Designing a minibinder for a GrpB family protein

How can a small protein grip a surface that mixes charged and oily groups? This site, on a GrpB family protein from Paenibacillus solanacearum, sets arginines, lysines and histidines beside hydrophobic side chains. Covering nonpolar surface is generally favorable, but polar groups that lose their water need new partners.

Target sequence: MERNVVIVPYRSDWSAQYEKASEEVKEVFGSAILGMEHIGSTSVKGLSAKPIIDFMVGVHDLSVVNPFIEPLRDIRFEHVFHPELPNRRFFRRGERGAGTHHLHIYTFGSDEWNQNLLFRNYLRANSDALKRYEQLKKQLADQYPQDRAAYTKAKHPFITEIIEMAKTSISF

Starting binder sequence: MSEEELLELLFEFLQKNYDKIKTNRDFVKVLRDFEEELLKYEDPDSPNVKFVKELIEFFAENADDDGLYKKFMILLHRALYGPW

Folding the sequences together gives this model.
Amino acid sequence: MERNVVIVPYRSDWSAQYEKASEEVKEVFGSAILGMEHIGSTSVKGLSAKPIIDFMVGVHDLSVVNPFIEPLRDIRFEHVFHPELPNRRFFRRGERGAGTHHLHIYTFGSDEWNQNLLFRNYLRANSDALKRYEQLKKQLADQYPQDRAAYTKAKHPFITEIIEMAKTSISF
Amino acid sequence: MSEEELLELLFEFLQKNYDKIKTNRDFVKVLRDFEEELLKYEDPDSPNVKFVKELIEFFAENADDDGLYKKFMILLHRALYGPW
Repeated sequence: MERNVVIVPYRSDWSAQYEKASEEVKEVFGSAILGMEHIGSTSVKGLSAKPIIDFMVGVHDLSVVNPFIEPLRDIRFEHVFHPELPNRRFFRRGERGAGTHHLHIYTFGSDEWNQNLLFRNYLRANSDALKRYEQLKKQLADQYPQDRAAYTKAKHPFITEIIEMAKTSISF
Repeated sequence: MSEEELLELLFEFLQKNYDKIKTNRDFVKVLRDFEEELLKYEDPDSPNVKFVKELIEFFAENADDDGLYKKFMILLHRALYGPW
């Protein structure tokens, strides 16, 4: 029976893969970039993850992205249309079913931008939370080996809980 | 094909037909078009075709809930492309 949710042990070269892609994207966006961050599970040292590099770019306003769609395609980042998620722009690199990079674009300092950093930074700083998230992902992958949507939906309460904990930890 | 390939193809097909989808009933019609295309490449008894048939049945049984397909599109996007 083919397993559809694939998680591999942390690889130390994921940060280098991020840095290489981020330099290419910086060349495209130039001064439009207000921030760039490695996000997703590959940005957390020691966390088992699907081996896809997620990173995000912060811009002043999402309409800024439109003229960069073709230049991003020239460096193999394909635009993914998703009008149901209006506060984000998204590009992917890699073959269908075998993606290598996910580029997320948010308004800099938006809730979406901040929540990614809150979750990442909390996991980086809290080894117990990291271990709980890794165990949860492994358990859900075993419970839903052929149901990617159920796997994703079942992770959400934990992610929300950690973001809320991170917000209360930043009271100072 | 793998489930990840199927889900990406489904997502691409739904996005290409986004302007045709105003109701949950429209969504069901587009899913049936996707199933017809999939059957050119996959056996009717394959897990992929069975998944799409189940999806069609679910949305057809809930045809008057026009918010349902929008929630599904968000979940599908998160499953394919979410960072966490």

The 84-residue binder meets the target mainly through helix 1, helix 4 and its C-terminal tail. All structures and outcomes here are computed predictions, untested by experiment. Each variant is made from the best design so far, called the parent, and compared with it.

Is binding worse or better with E5R, L7E, L9I and L80E in the binder?

Prediction: Far worse, so the parent stays. In helix 1, positions 5 and 9 let go of target R96, and position 7 leaves target R148. E80 puts a charge in helix 4 that only grazes the target. The binder shifts and its E4 loses a salt bridge to target K50, but no single change can be blamed.

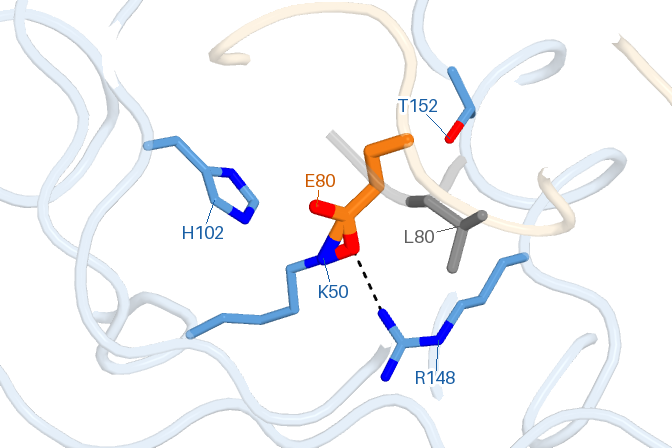
L80E, with the old side chain gray, the new one orange, and target K50, H102, R148 and T152 blue. These views use one predicted model apiece and draw its polar contacts as dashes; the text follows the consensus of the predictions, so the two can differ.

Do E3V, E8W, I74T and H77E give better affinity than the parent has?

Prediction: No, much poorer modelled affinity, and the changes are dropped. W8 still lies against target R92 but cannot form glutamate's salt bridge. In helix 4, T74 loses target E84, while E77 pairs with target R88 and loses target F90. The new charge pair apparently cannot offset the combined losses.

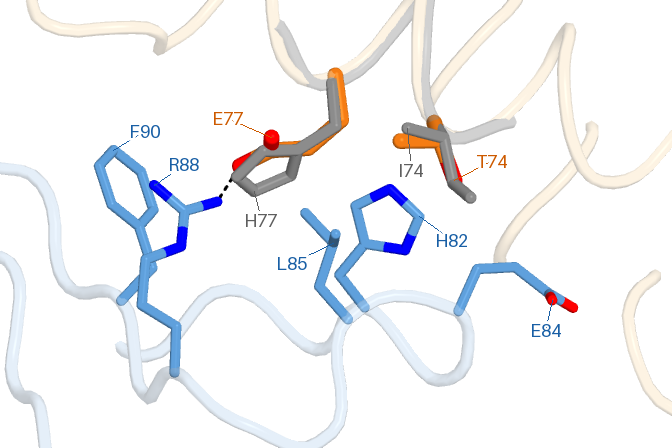
H77E and I74T beside target H82, E84, L85, R88 and F90.

If we swap in E4D, Q15M, D26E and R78F, does the binder hold on any differently?

Prediction: Not really; the computed hold is similar, and the parent stays. The shorter D4 keeps a salt bridge to target R148 but not to target K50. M15 trades target F81 and E84 for H82, F78 reaches target L85, and position 26 makes no lasting contact. Gains and losses may cancel.

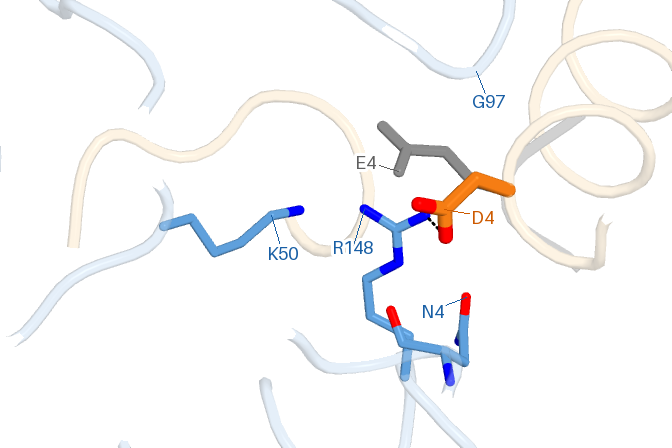
E4D with target N4, K50, G97 and R148.

Is the variant with E3I, E4D, E8A and F11L predicted to be the better binder?

Prediction: No, predicted worse, and it is set aside. A8 gives up the salt bridge to target R92 and the hydrogen bond to the target's G97 backbone. L11 loses target V80. D4 takes over hydrogen bonding to target N4 from position 3, but loses target K50. Any of these losses could contribute.

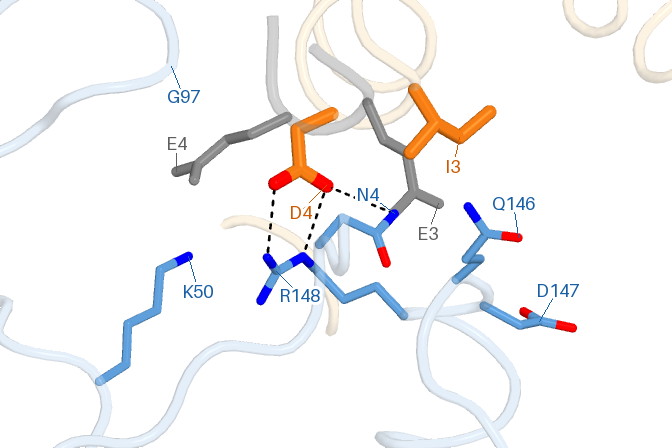
E4D and E3I near target N4, K50, G97 and R148.

Is binding worse or better with F11I, E12D, P83L and W84Q?

Prediction: Far worse, so none is kept. The binder's W84 nestles among target I39, G40, S41, V44, F119 and R120 and hydrogen-bonds to target N116. Q84 makes only a backbone hydrogen bond to target S41, L83 loses proline's backbone bond to that serine, and the binder shifts. Emptying the tryptophan's pocket is a plausible cause, though it is not tested alone.

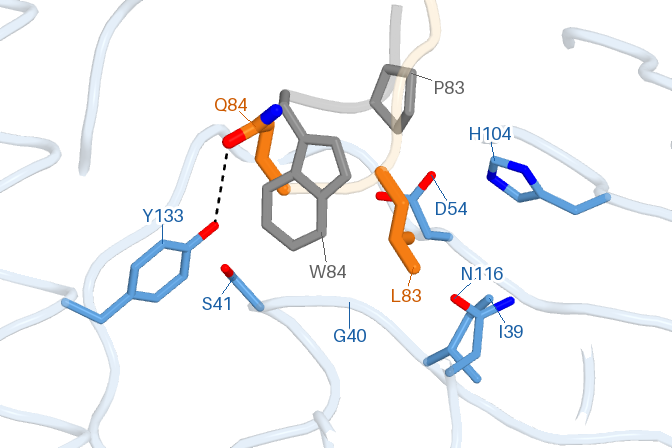
W84Q and P83L among target I39, G40, S41, D54, H104 and N116.

Does Y18F improve on the parent's affinity?

Prediction: No, expected affinity is about equal, and Y18 stays. Either ring rests against target P83, which suggests that the tyrosine hydroxyl adds little in this parent.

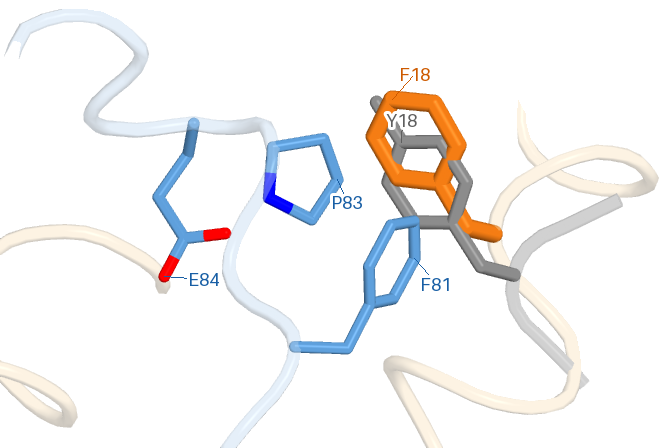
Y18F beside target F81, P83 and E84.

If we swap in H77F, does the binder's hold change?

Prediction: Yes, it is modelled to hold on better, and this variant becomes the parent. Like histidine, phenylalanine sits against target H82, L85, R88 and F90, although the hydrogen bond to R88 is gone. A less polar ring may be easier to bury there, but the contacts alone do not explain the gain.

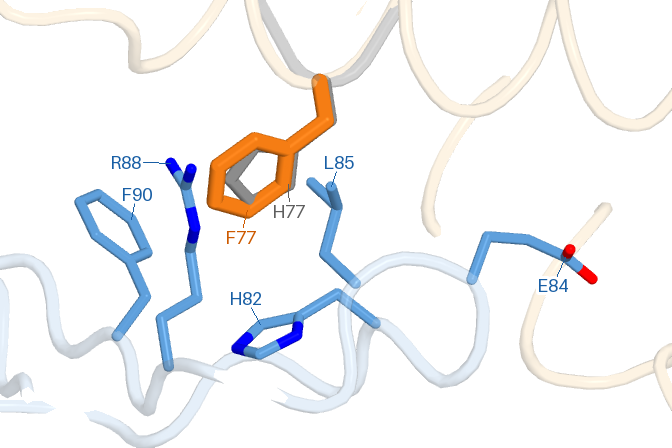
H77F with target H82, L85, R88 and F90.

Is the variant with E3A, E4I, L9M and A79K expected to bind better?

Prediction: No, predicted worse, so the parent stands. A3 loses the hydrogen bond to target N4, and I4 loses the salt bridges to target K50 and R148. K79 brings a positive charge against that same arginine. Removing acids while adding a base probably suits this positive patch poorly.

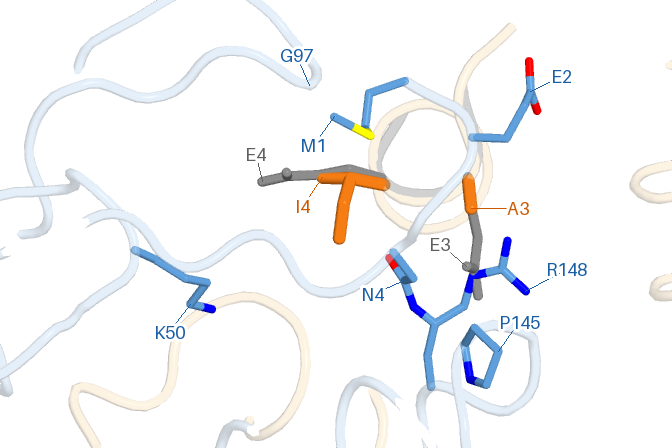
E3A and E4I near target N4, K50, G97 and R148.

Is binding worse or better with Y81L?

Prediction: Far worse, and Y81 stays. Leucine touches target V80, R92 and H102, but loses tyrosine's contact with target F90 and its backbone hydrogen bond to H102. This lone change shows that the position matters, probably because a broad aromatic ring spans a space that leucine cannot.

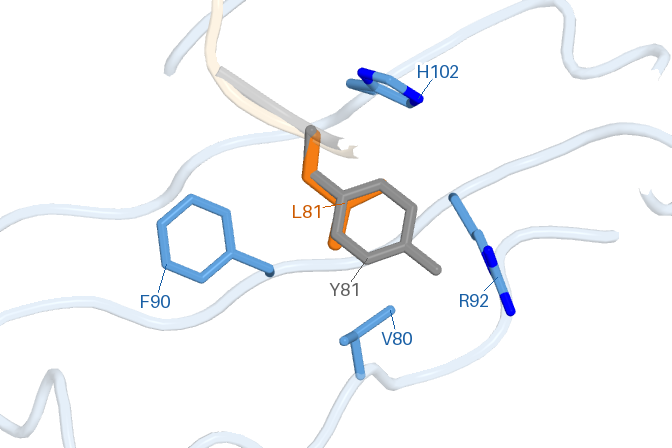
Y81L among target V80, F90, R92 and H102.

Do P47R, K70E, F77Y and P83V give better affinity than the parent has?

Prediction: No, about equal computed affinity, so they are not carried forward. Y77 keeps phenylalanine's neighbors, and E70 still touches target E84. V83 loses target D54 and the backbone bond to target S41, while R47 gains a hydrogen bond to target Q146, perhaps in compensation.

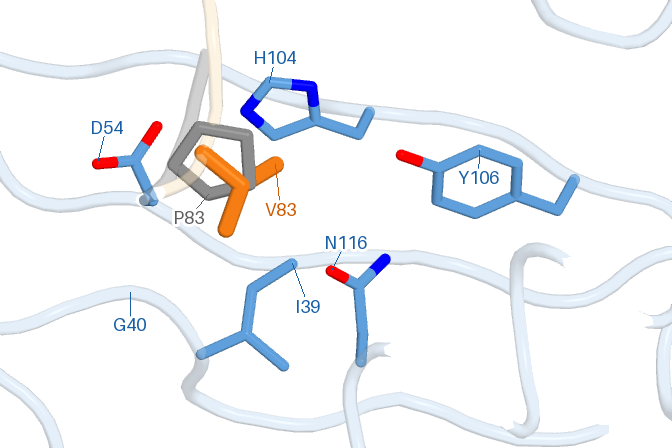
P83V beside target I39, G40, D54 and H104.

With Y18N, I74R, A79L and Y81W, does the binder hold on any differently?

Prediction: Not really; the modelled hold is much the same, and the parent stays. W81 keeps contact with target F90, R92 and H102, consistent with a preference for aromatic rings. L79 adds target A149, R74 keeps isoleucine's neighbors, and N18 largely withdraws from target F81 and P83.

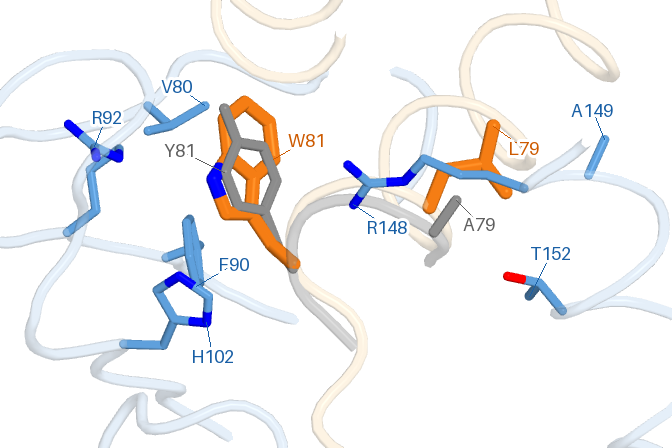
Y81W and A79L with target F90, R92, H102, R148, A149 and T152.

Is the variant with E4D, Q15M, M73L and L80A predicted to be the better binder?

Prediction: Yes, predicted better, and it becomes the parent. Here D4 keeps the salt bridges to target K50 and R148. M15 extends from target F81 to P83, L73 settles against target E84, and A80 only brushes target H102. Closer packing may help, but credit belongs to the set: E4D and Q15M also appear in an earlier variant that brings no gain.

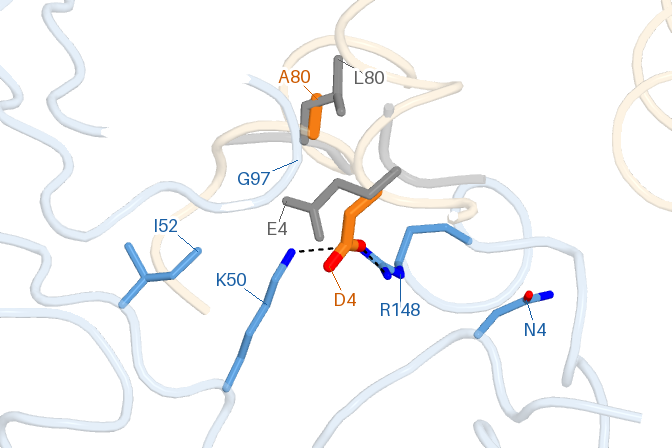
E4D and L80A near target N4, K50, I52, G97 and R148.

Is binding worse or better with E12Y, F51D, R78I and G82E?

Prediction: Worse, so the parent is kept. Y12 still touches target R96 but forfeits the salt bridge. D51 and E82 find no steady target partner, and I78 meets target T152 as binder L75 loses it. The lost charge pair and the unpartnered acids may each carry a cost.

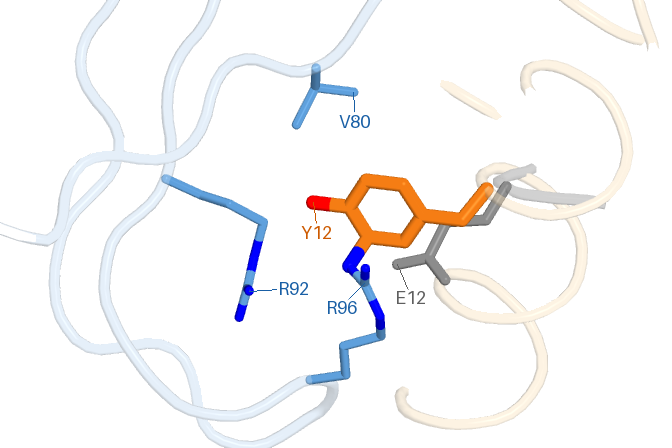
E12Y beside target V80, R92 and R96.

Does F77N improve on the parent's affinity?

Prediction: No, expected affinity is about equal, and F77 stays. Asparagine loses target H82 and F90, keeps L85 and hydrogen-bonds to R88. That bond might offset the lost packing, yet histidine also makes it and trails phenylalanine in an earlier parent, so the contacts leave this result partly unexplained.

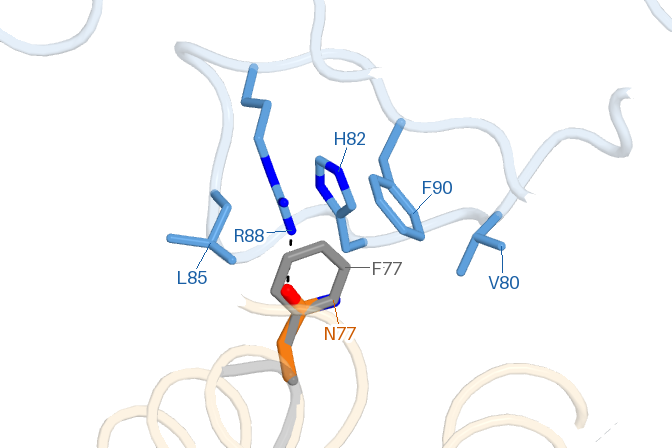
F77N with target H82, L85, R88 and F90.

If we swap in E5W, P47L, P83N and W84V, does the binder's hold change?

Prediction: Yes, its computed hold is far weaker, and the variant is dropped. V84 touches target F119 and I159 but misses most of tryptophan's pocket. N83 loses target I39, H104 and the backbone bond to S41. Contacts at positions 5 and 47 change less, so the tail is again the likely cause.

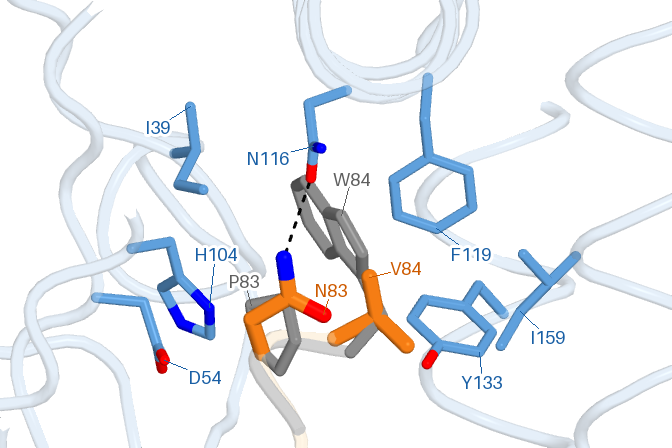
W84V and P83N among target I39, D54, H104, N116, F119 and I159.

The best design overall carries E4D, Q15M, M73L, H77F and L80A. It is predicted to bind better than the starting design, with a confidently modelled interface.

Final binder sequence: MSEDELLELLFEFLMKNYDKIKTNRDFVKVLRDFEEELLKYEDPDSPNVKFVKELIEFFAENADDDGLYKKFLILLFRAAYGPW

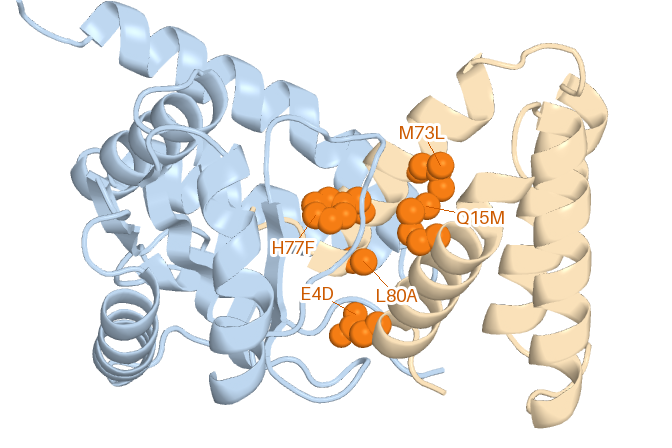
The final complex, with the target pale blue, the binder pale orange and side chains that differ from the start as orange spheres.

For this target, the predictions favor an acidic helix 1 together with aromatic anchors near the C-terminus. Binder D4 or E4 pairs with target K50 and R148, binder E8 with target R92, and binder E12 with target R96. Binder position 81 favors an aromatic ring that reaches target F90, and W84 fills the pocket around target I39, V44 and F119. At binder position 77, phenylalanine outperforms histidine, although asparagine's similar result suggests that a ring is not essential. Nonpolar M15 and L73 and a small A80 are favored as part of a set.

The predictions argue most directly against leucine at binder position 81. They also disfavor replacing W84 with a smaller side chain, removing the acids at 4, 8 or 12, and adding acids at 7, 77 or 80, though these warnings rest on variants with several changes at once.